Interviewer: The starting design is a nanobody against a sigma54-specific, Fis-family two-component transcriptional regulator from Prolixibacteraceae, with both chains numbered sequentially.

Target: MKVLVIDDEINFTEEIEEFLLNQGYISFTANNVHKGRAILKSQDIDLLILDVRLKGISGLDILKEVKQSYPKLEVIIVSAHGDMETVITALRNGAIDYLKKPFRHTDIQIAIQRTRKFLDLQRVIKNMEEKTSLISKTCKKRSSAISLAKVNKSRIFWNWP

Starting nanobody: QVQLQESGGGLVQPGGSLRLSCAASGRISIILAGSWFRQAPGKEREFVATAIGILQYTFYADSVQGRFTVSRDNAKNTVYLQMNSLKPEDTAVYYCAILVRLGSGKLYDYWGQGTQVTVSS

A model of the two together, with the target as the first chain:
């Protein structure tokens, strides 16, 4: 499974790349939109992790662009700012999930496990169910400590056709 | 294709509690957001609460913050609203709304028919 991270914060992309490699993913990073587009064109990326705030352009605008060009590409939006309007806009533009910074690396893994590509790969591996069940520990309930900002009262978000 | 069944409304005294449920049926790939709205007689429909994404980021209207809790059970395709410390001004018809991705990959909004909550001594 090939994962691209587009974020202008080098420390963030390095941390996420290390985590993804340790989990057995093929990881690519881009610290700007130009490099991100080049990787998308040259590689068959399965999952894009995309920061909302990039120099010179909104990650939400990039989300629209990549979903138009790569309709099957799954996108998770990340941002330090997670008001309700931003989250709903990301989902409306085709993001499969949204993660508010700061988040734990295990939160990324949870979001990846809900992707269609991950679930399809799990079905292929299921002929090794005995080994998979031995790797799978007791179900651990995970609580996210991510606290969201106060709700904005905008009718526009829920006034859908 | 998708149907919502709301339940759990009723008559309750001030200070009491109710739990609303909204069960979605049909071919659903994923619920991306589960939300509650309410409308009192003579008033506009207003936002109450929502739970968004796999990590269930929650947002609440100021009038219910700290008293209401929204949640989802994605395995059951069900959205909940736990309402505690109910007040007469919470009296309204409560509507469930969901944002879903179907098997086709398309996004749709669905609304429930509403359930009456009455807070009265």
């Amino acid at each position: 499974m090939k994962v691209l991270v587009i974020d202008d914060e080098i420390n963030f992309t390095e941390e996420i790349e290390e985590f993804l490699l340790n989990q057995g993913y093929i990881s690519f990073t881009a610290n700007n939109v130009h490099k991100g587009r080049a990787i998308l064109k040259s590689q068959d990326i399965d999952l894009l992790i995309l920061d909302v705030r990039l120099k010179g352009i909104s990650g939400l605008d990039i989300l629209k662009e990549v979903k138009q060009s790569y309709p099957k590409l799954e996108v998770i939006i990340v941002s330090a700012h997670g008001d309700m309007e931003t989250v709903i806009t990301a989902l409306r533009n085709g993001a499969i999930d949204y993660l508010k910074k700061p988040f734990r690396h295990t939160d990324i893994q949870i979001a990846i496990q809900r992707t269609r590509k991950f679930l399809d790969l799990q079905r292929v591996i299921k002929n090794m169910e005995e080994k998979t069940s031995l790797i799978s520990k007791t179900c651990k309930k995970r609580s996210s400590a991510i606290s969201l900002a106060k709700v904005n009262k905008s009718r526009i978000f829920w006034n859908w056709p | 294709q998708v149907q919502l069944q709301e339940s759990g409304g009723g008559l309750v005294q001030p200070g009491g509690s109710l739990r609303l449920s909204c069960a979605a049926s049909g071919r659903i790939s994923i619920i991306l957001a589960g939300s509650w709205f309410r409308q009192a007689p003579g008033k506009e429909r207003e936002f109450v609460a929502t739970a968004i994404g796999i990590l269930q980021y929650t947002f609440y209207a100021d009038s219910v913050q700290g008293r209401f809790t929204v949640s989802r059970d994605n395995a059951k395709n069900t959205v909940y609203l736990q309402m505690n410390s109910l007040k007469p001004e919470d009296t309204a018809v409560y509507y469930c709304a969901i944002l879903v991705r179907l098997g086709s990959g398309k996004l749709y909004d669905y609304w429930g028919q509403g359930t009456q909550v009455t807070v009265s001594s």

How does it sit?

Designer: Mostly on CDR2. Binder F47, T50, I52 and F59 cover a hydrophobic helical patch around target M84, V87 and I88, while binder I54, L55 and Y57 lie along the target's D97–K100 strand. In CDR3, L99 meets target L91, R101 hydrogen-bonds to the backbone of target A95, and D109 forms a salt bridge with target R92. These structures, and every shift in binding we discuss, come from computation, not measurement.

Interviewer: What does L32W+F59H do?

Designer: It is predicted to diminish binding sharply, and no reliable pose emerges. In CDR1, L32 only grazes target L91 and I96, whereas F59 rests on target D83 and M84. Tryptophan may be too bulky, or histidine too polar beside methionine.

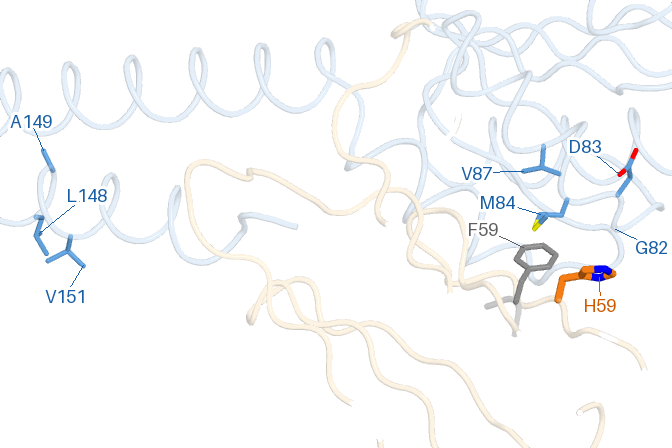
F59H near target D83, M84 and V87, with the old side chain gray, the new one orange and target residues blue. Only one of the repeated predictions is pictured each time, with dashes for its possible hydrogen bonds; the discussion ignores those that don't recur across predictions.

Interviewer: And I52V+R101I?

Designer: Predicted affinity increases, so this becomes the parent sequence. The smaller V52 keeps target V87 and trades I88 for L91. I101 gives up arginine's hydrogen bond without finding a steady partner, and binder L99 gains target R92. Shedding a positive charge near that arginine might help, but the changes aren't separated.

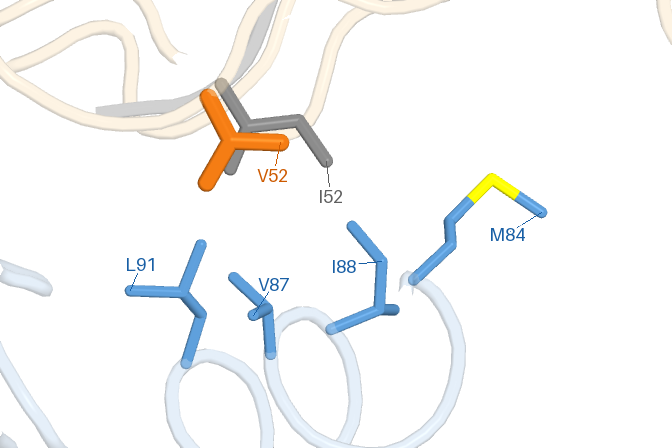
I52V beside target M84, V87, I88 and L91.

Interviewer: What about Y57F+L107F?

Designer: That is predicted to diminish binding. Y57 lies against target Y98, L99 and K100 and hydrogen-bonds to the K100 backbone; phenylalanine, lacking the hydroxyl, keeps only the K100 packing. In CDR3, F107 loses leucine's contact with target R92, and the pose shifts.

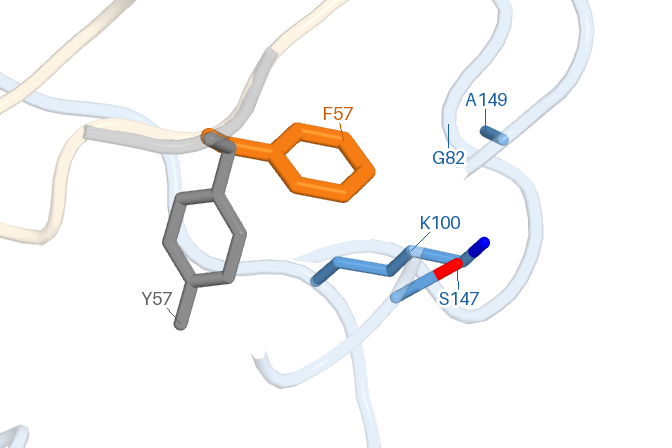
Y57F near target G82 and K100, with the old binder laid onto the new pose.

Interviewer: How does L32H+I54R fare?

Designer: Predicted affinity decreases. H32 loses leucine's packing on target L91 and I96. R54 makes a salt bridge with target D97, but lacks isoleucine's backbone hydrogen bond there and brings positive charge close to target R114. The pose moves and binder D109 loses its salt bridge, so the new pairing seems insufficient compensation.

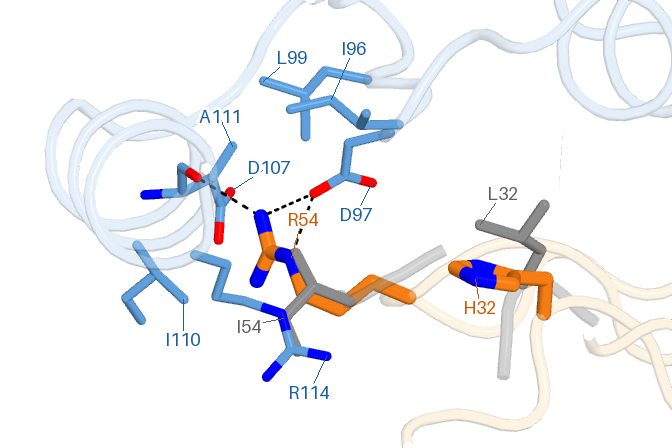
I54R and L32H, with target I96, D97, D107 and R114.

Interviewer: And L55M+F59I?

Designer: The pair is predicted to diminish binding. M55 keeps leucine's target partners, L99, D107 and I110, and adds D97, A111 and R114; I59 trades target G82 for V87. But in the shifted pose, binder T50 leaves target M84 and Y57 loses its hydrogen bond. Those losses may outweigh the extra contacts.

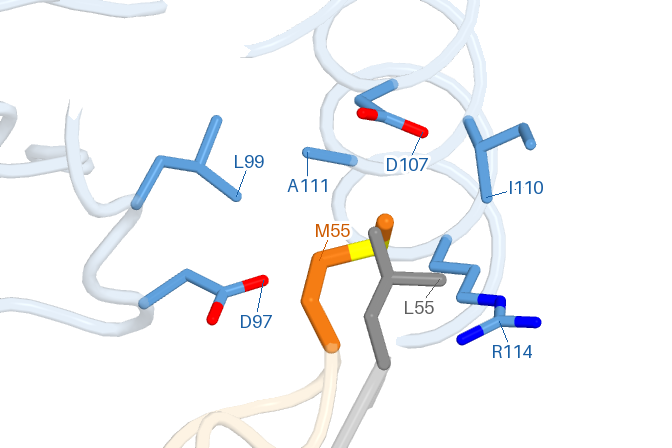
L55M among target D97, L99, I110 and R114, with the old binder laid onto the new pose.

Interviewer: What if the changes are L55M+Y57F?

Designer: Predicted affinity decreases here too. M55 exchanges target I110 for F103, the pose shifts, and F57 loses target L99 and the hydrogen bond. Both phenylalanine variants suggest the hydroxyl matters, though neither isolates it.

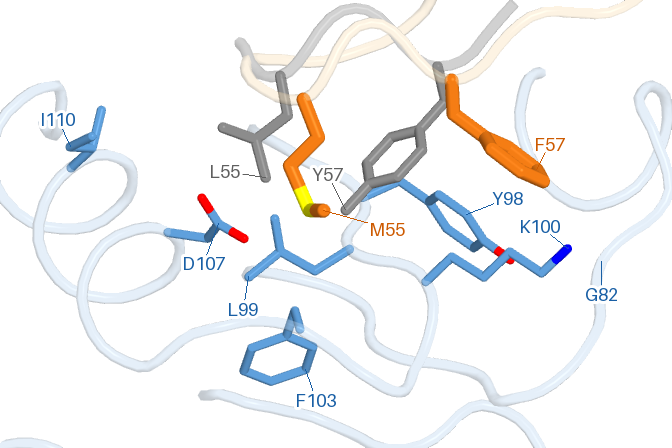
Y57F and L55M by target Y98, L99, K100 and F103.

Interviewer: What comes of Y57D+L107I?

Designer: A large decrease in predicted affinity. D57 retains only target Y98, and I107 moves from target R92 to G94. Aspartate is probably too short to replace a ring spanning the strand, even with a lysine nearby.

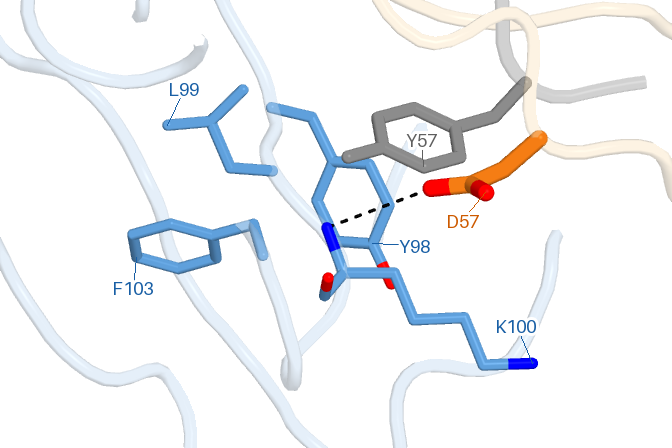
Y57D alongside target Y98, L99 and K100.

Interviewer: And V52Q+L55F?

Designer: This variant is predicted to diminish binding greatly, and it adopts a different pose. Q52 keeps target V87 but loses L91, while F55 loses target I110. A polar amide plausibly suits the hydrophobic helix poorly, and a rigid ring may not fit where leucine does.

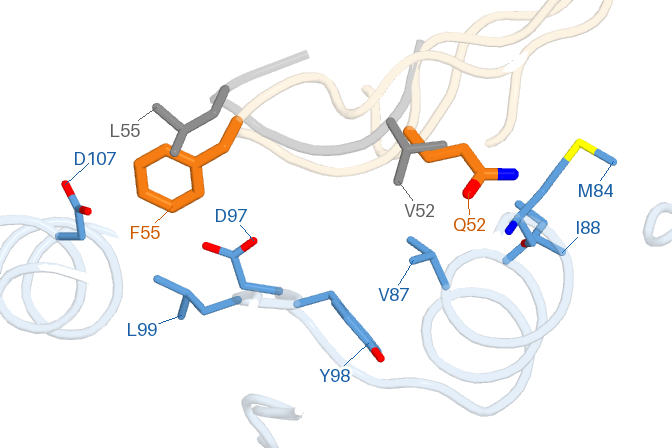
L55F and V52Q near target V87, L99 and D107, with the old binder laid onto the new pose.

Interviewer: How about L32M+L55Y?

Designer: Predicted affinity decreases steeply. M32 holds target L91 but loses I96. Y55 preserves leucine's contacts and adds a hydrogen bond to the backbone of target D107, so the contacts don't explain a drop this large.

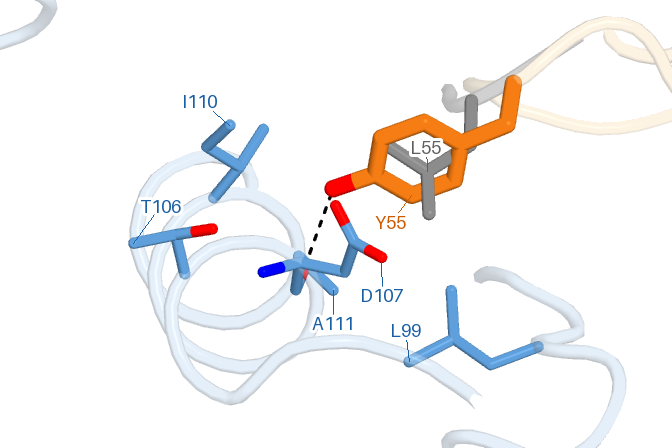
L55Y beside target L99, D107 and I110.

Interviewer: What happens with V52I+T58P?

Designer: Predicted affinity is essentially unchanged, and the parent sequence stays. I52 returns from target L91 to I88, binder L99 loses target R92, and neither threonine nor proline at 58 has a steady contact. Either branched side chain seems acceptable at 52, hinting that R101I supplies the earlier gain, although the proline clouds that comparison.

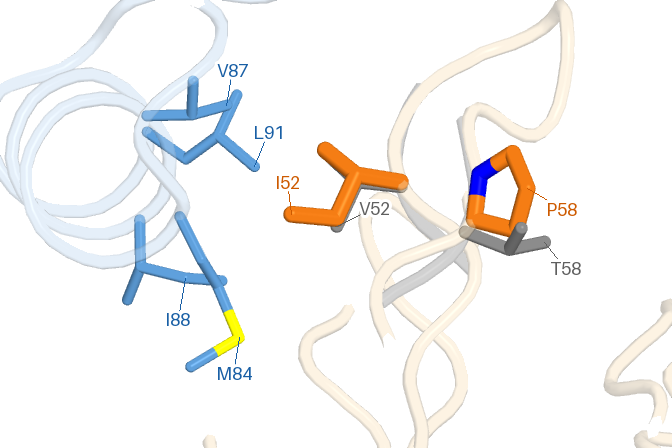
V52I and T58P, with target V87, I88 and L91.

Interviewer: And G53D+L55P?

Designer: They are predicted to diminish binding severely. G53 only brushes target D97, whereas D53 forms a salt bridge with target R114. However, P55 keeps just target L99, the pose shifts, and binder I54 loses its backbone hydrogen bond. Replacing flexible glycine and adding rigid proline may distort CDR2.

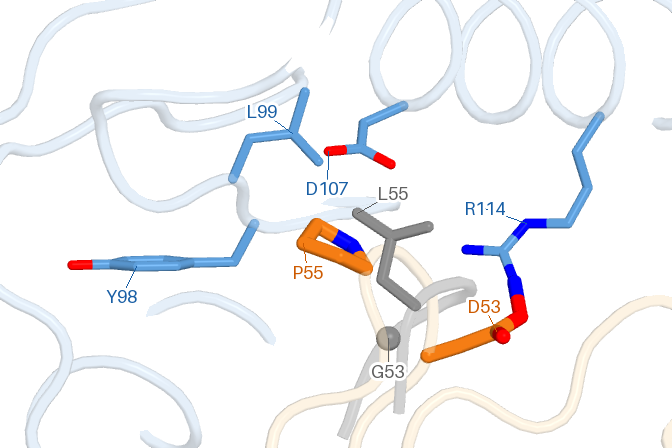
L55P and G53D near target L99, D107 and R114, with the old binder laid onto the new pose.

Interviewer: What about G53V+D109A?

Designer: Predicted affinity decreases drastically, with no dependable pose to inspect. Alanine cannot make D109's salt bridge with target R92, and valine may crowd the loop beside target D97. Either could be responsible.

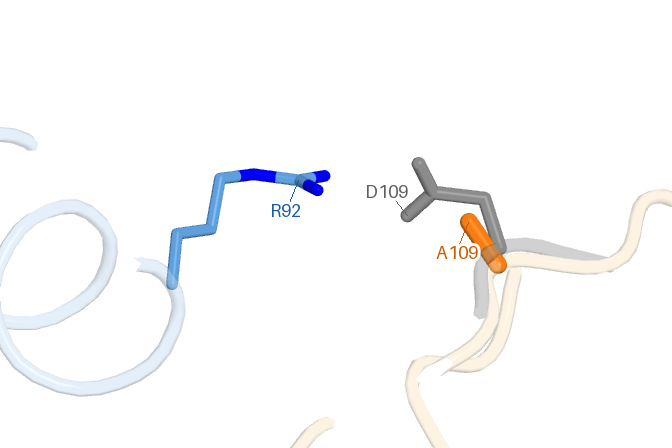
D109A opposite target R92, with the variant laid onto the earlier design's pose.

Interviewer: How does Y57A+L99Y compare?

Designer: It is predicted to diminish binding. A57 scarcely reaches the strand that tyrosine covers, and binder Y99 lacks leucine's contact with target R92. The pose shifts and D109's salt bridge goes too, so both loops appear to loosen.

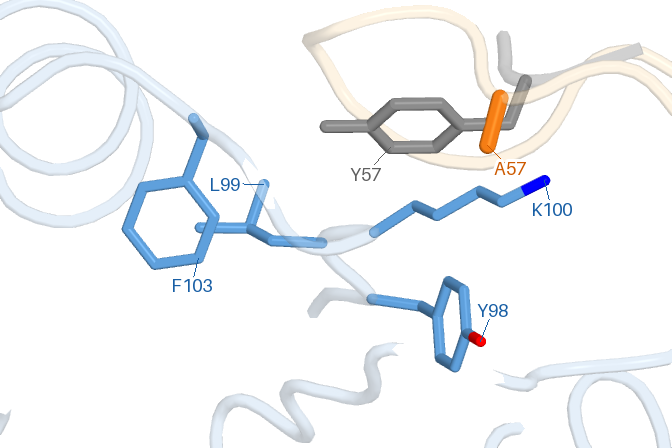
Y57A near target Y98, L99 and K100.

Interviewer: And V52N+L99V?

Designer: Predicted affinity decreases heavily, and the complex has no trustworthy pose. Asparagine puts a polar group where valine meets target V87 and L91, echoing the glutamine variant. Valine at binder 99 may also be too short to reach target R92.

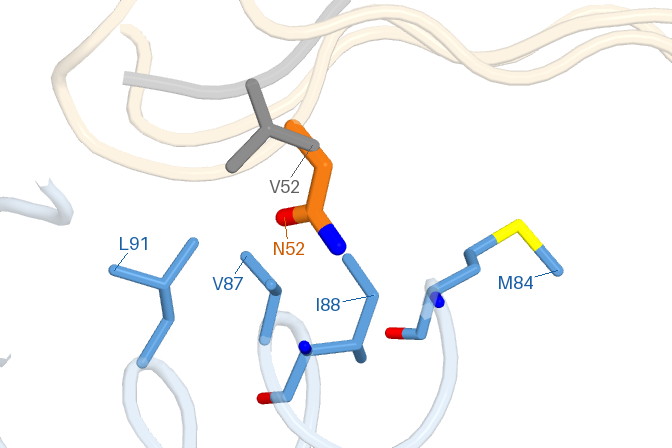
V52N by target V87 and L91, with the variant laid onto the earlier design's pose.

Interviewer: What does L107T+Y108E do?

Designer: It is predicted to boost binding greatly and becomes the parent sequence. T107 gives up target R92 and just skims L91, while position 108 has no steady partner before or after. The pose shifts, bringing CDR1's S29 onto target F118 and I30 onto target I96 and R114. The benefit may come from that reseating, since the changed residues' own contacts don't explain it, and neither change can be credited alone.

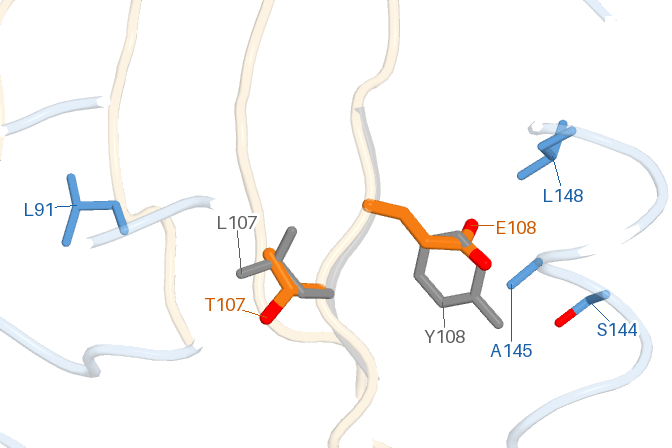
L107T and Y108E with target L91 and L148, the old binder laid onto the new pose.

Interviewer: And L99D+I101L?

Designer: That is predicted to diminish binding sharply, leaving no credible pose. In the parent sequence, binder L99 sits against target L91 and R92, and I101 now meets target I96 and F118. Aspartate could in principle pair with the arginine, but burying charge against leucine is probably costly. The altered branching at 101 may contribute.

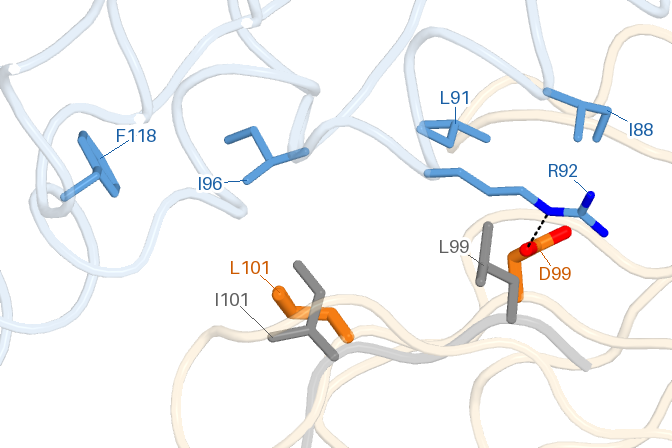
L99D and I101L among target L91, R92, I96 and F118.

Interviewer: Which design comes out best overall?

Designer: The one carrying I52V+R101I+L107T+Y108E, with a confidently modelled interface and far higher predicted affinity than the start.

Its sequence is: QVQLQESGGGLVQPGGSLRLSCAASGRISIILAGSWFRQAPGKEREFVATAVGILQYTFYADSVQGRFTVSRDNAKNTVYLQMNSLKPEDTAVYYCAILVILGSGKTEDYWGQGTQVTVSS

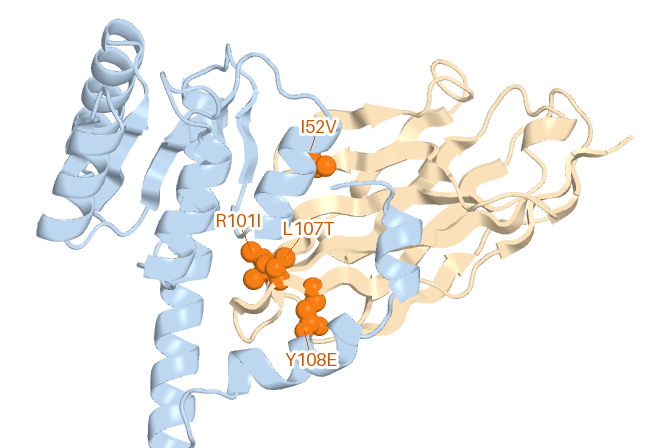
The whole final complex, with the target pale blue, the binder pale orange and side chains that differ from the start as orange spheres.

Interviewer: So what does this target want from a binder?

Designer: The predictions favor hydrophobic cover for the target's M84–L91 helix: binder F47 and F59, valine or isoleucine at 52, and leucine at 32 and 99. Along the target strand, they favor G53, aliphatic I54 and L55, and tyrosine at 57 for both ring and hydroxyl. Binder D109 supplies the charge partner for target R92. In the best model, binder I30 and I101 meet target I96 and F118, framework F37, R45 and W111 cover target F157 and W158, and small, polar T107 accompanies acidic E108.

Because the changes come in pairs, individual preferences remain inferences. The predictions disfavor polar groups at 52, charge at 99, larger residues at 53, rings at 55 and losing tyrosine at 57. Above all, they disfavor buying a new salt bridge or hydrogen bond at the expense of CDR2's existing fit.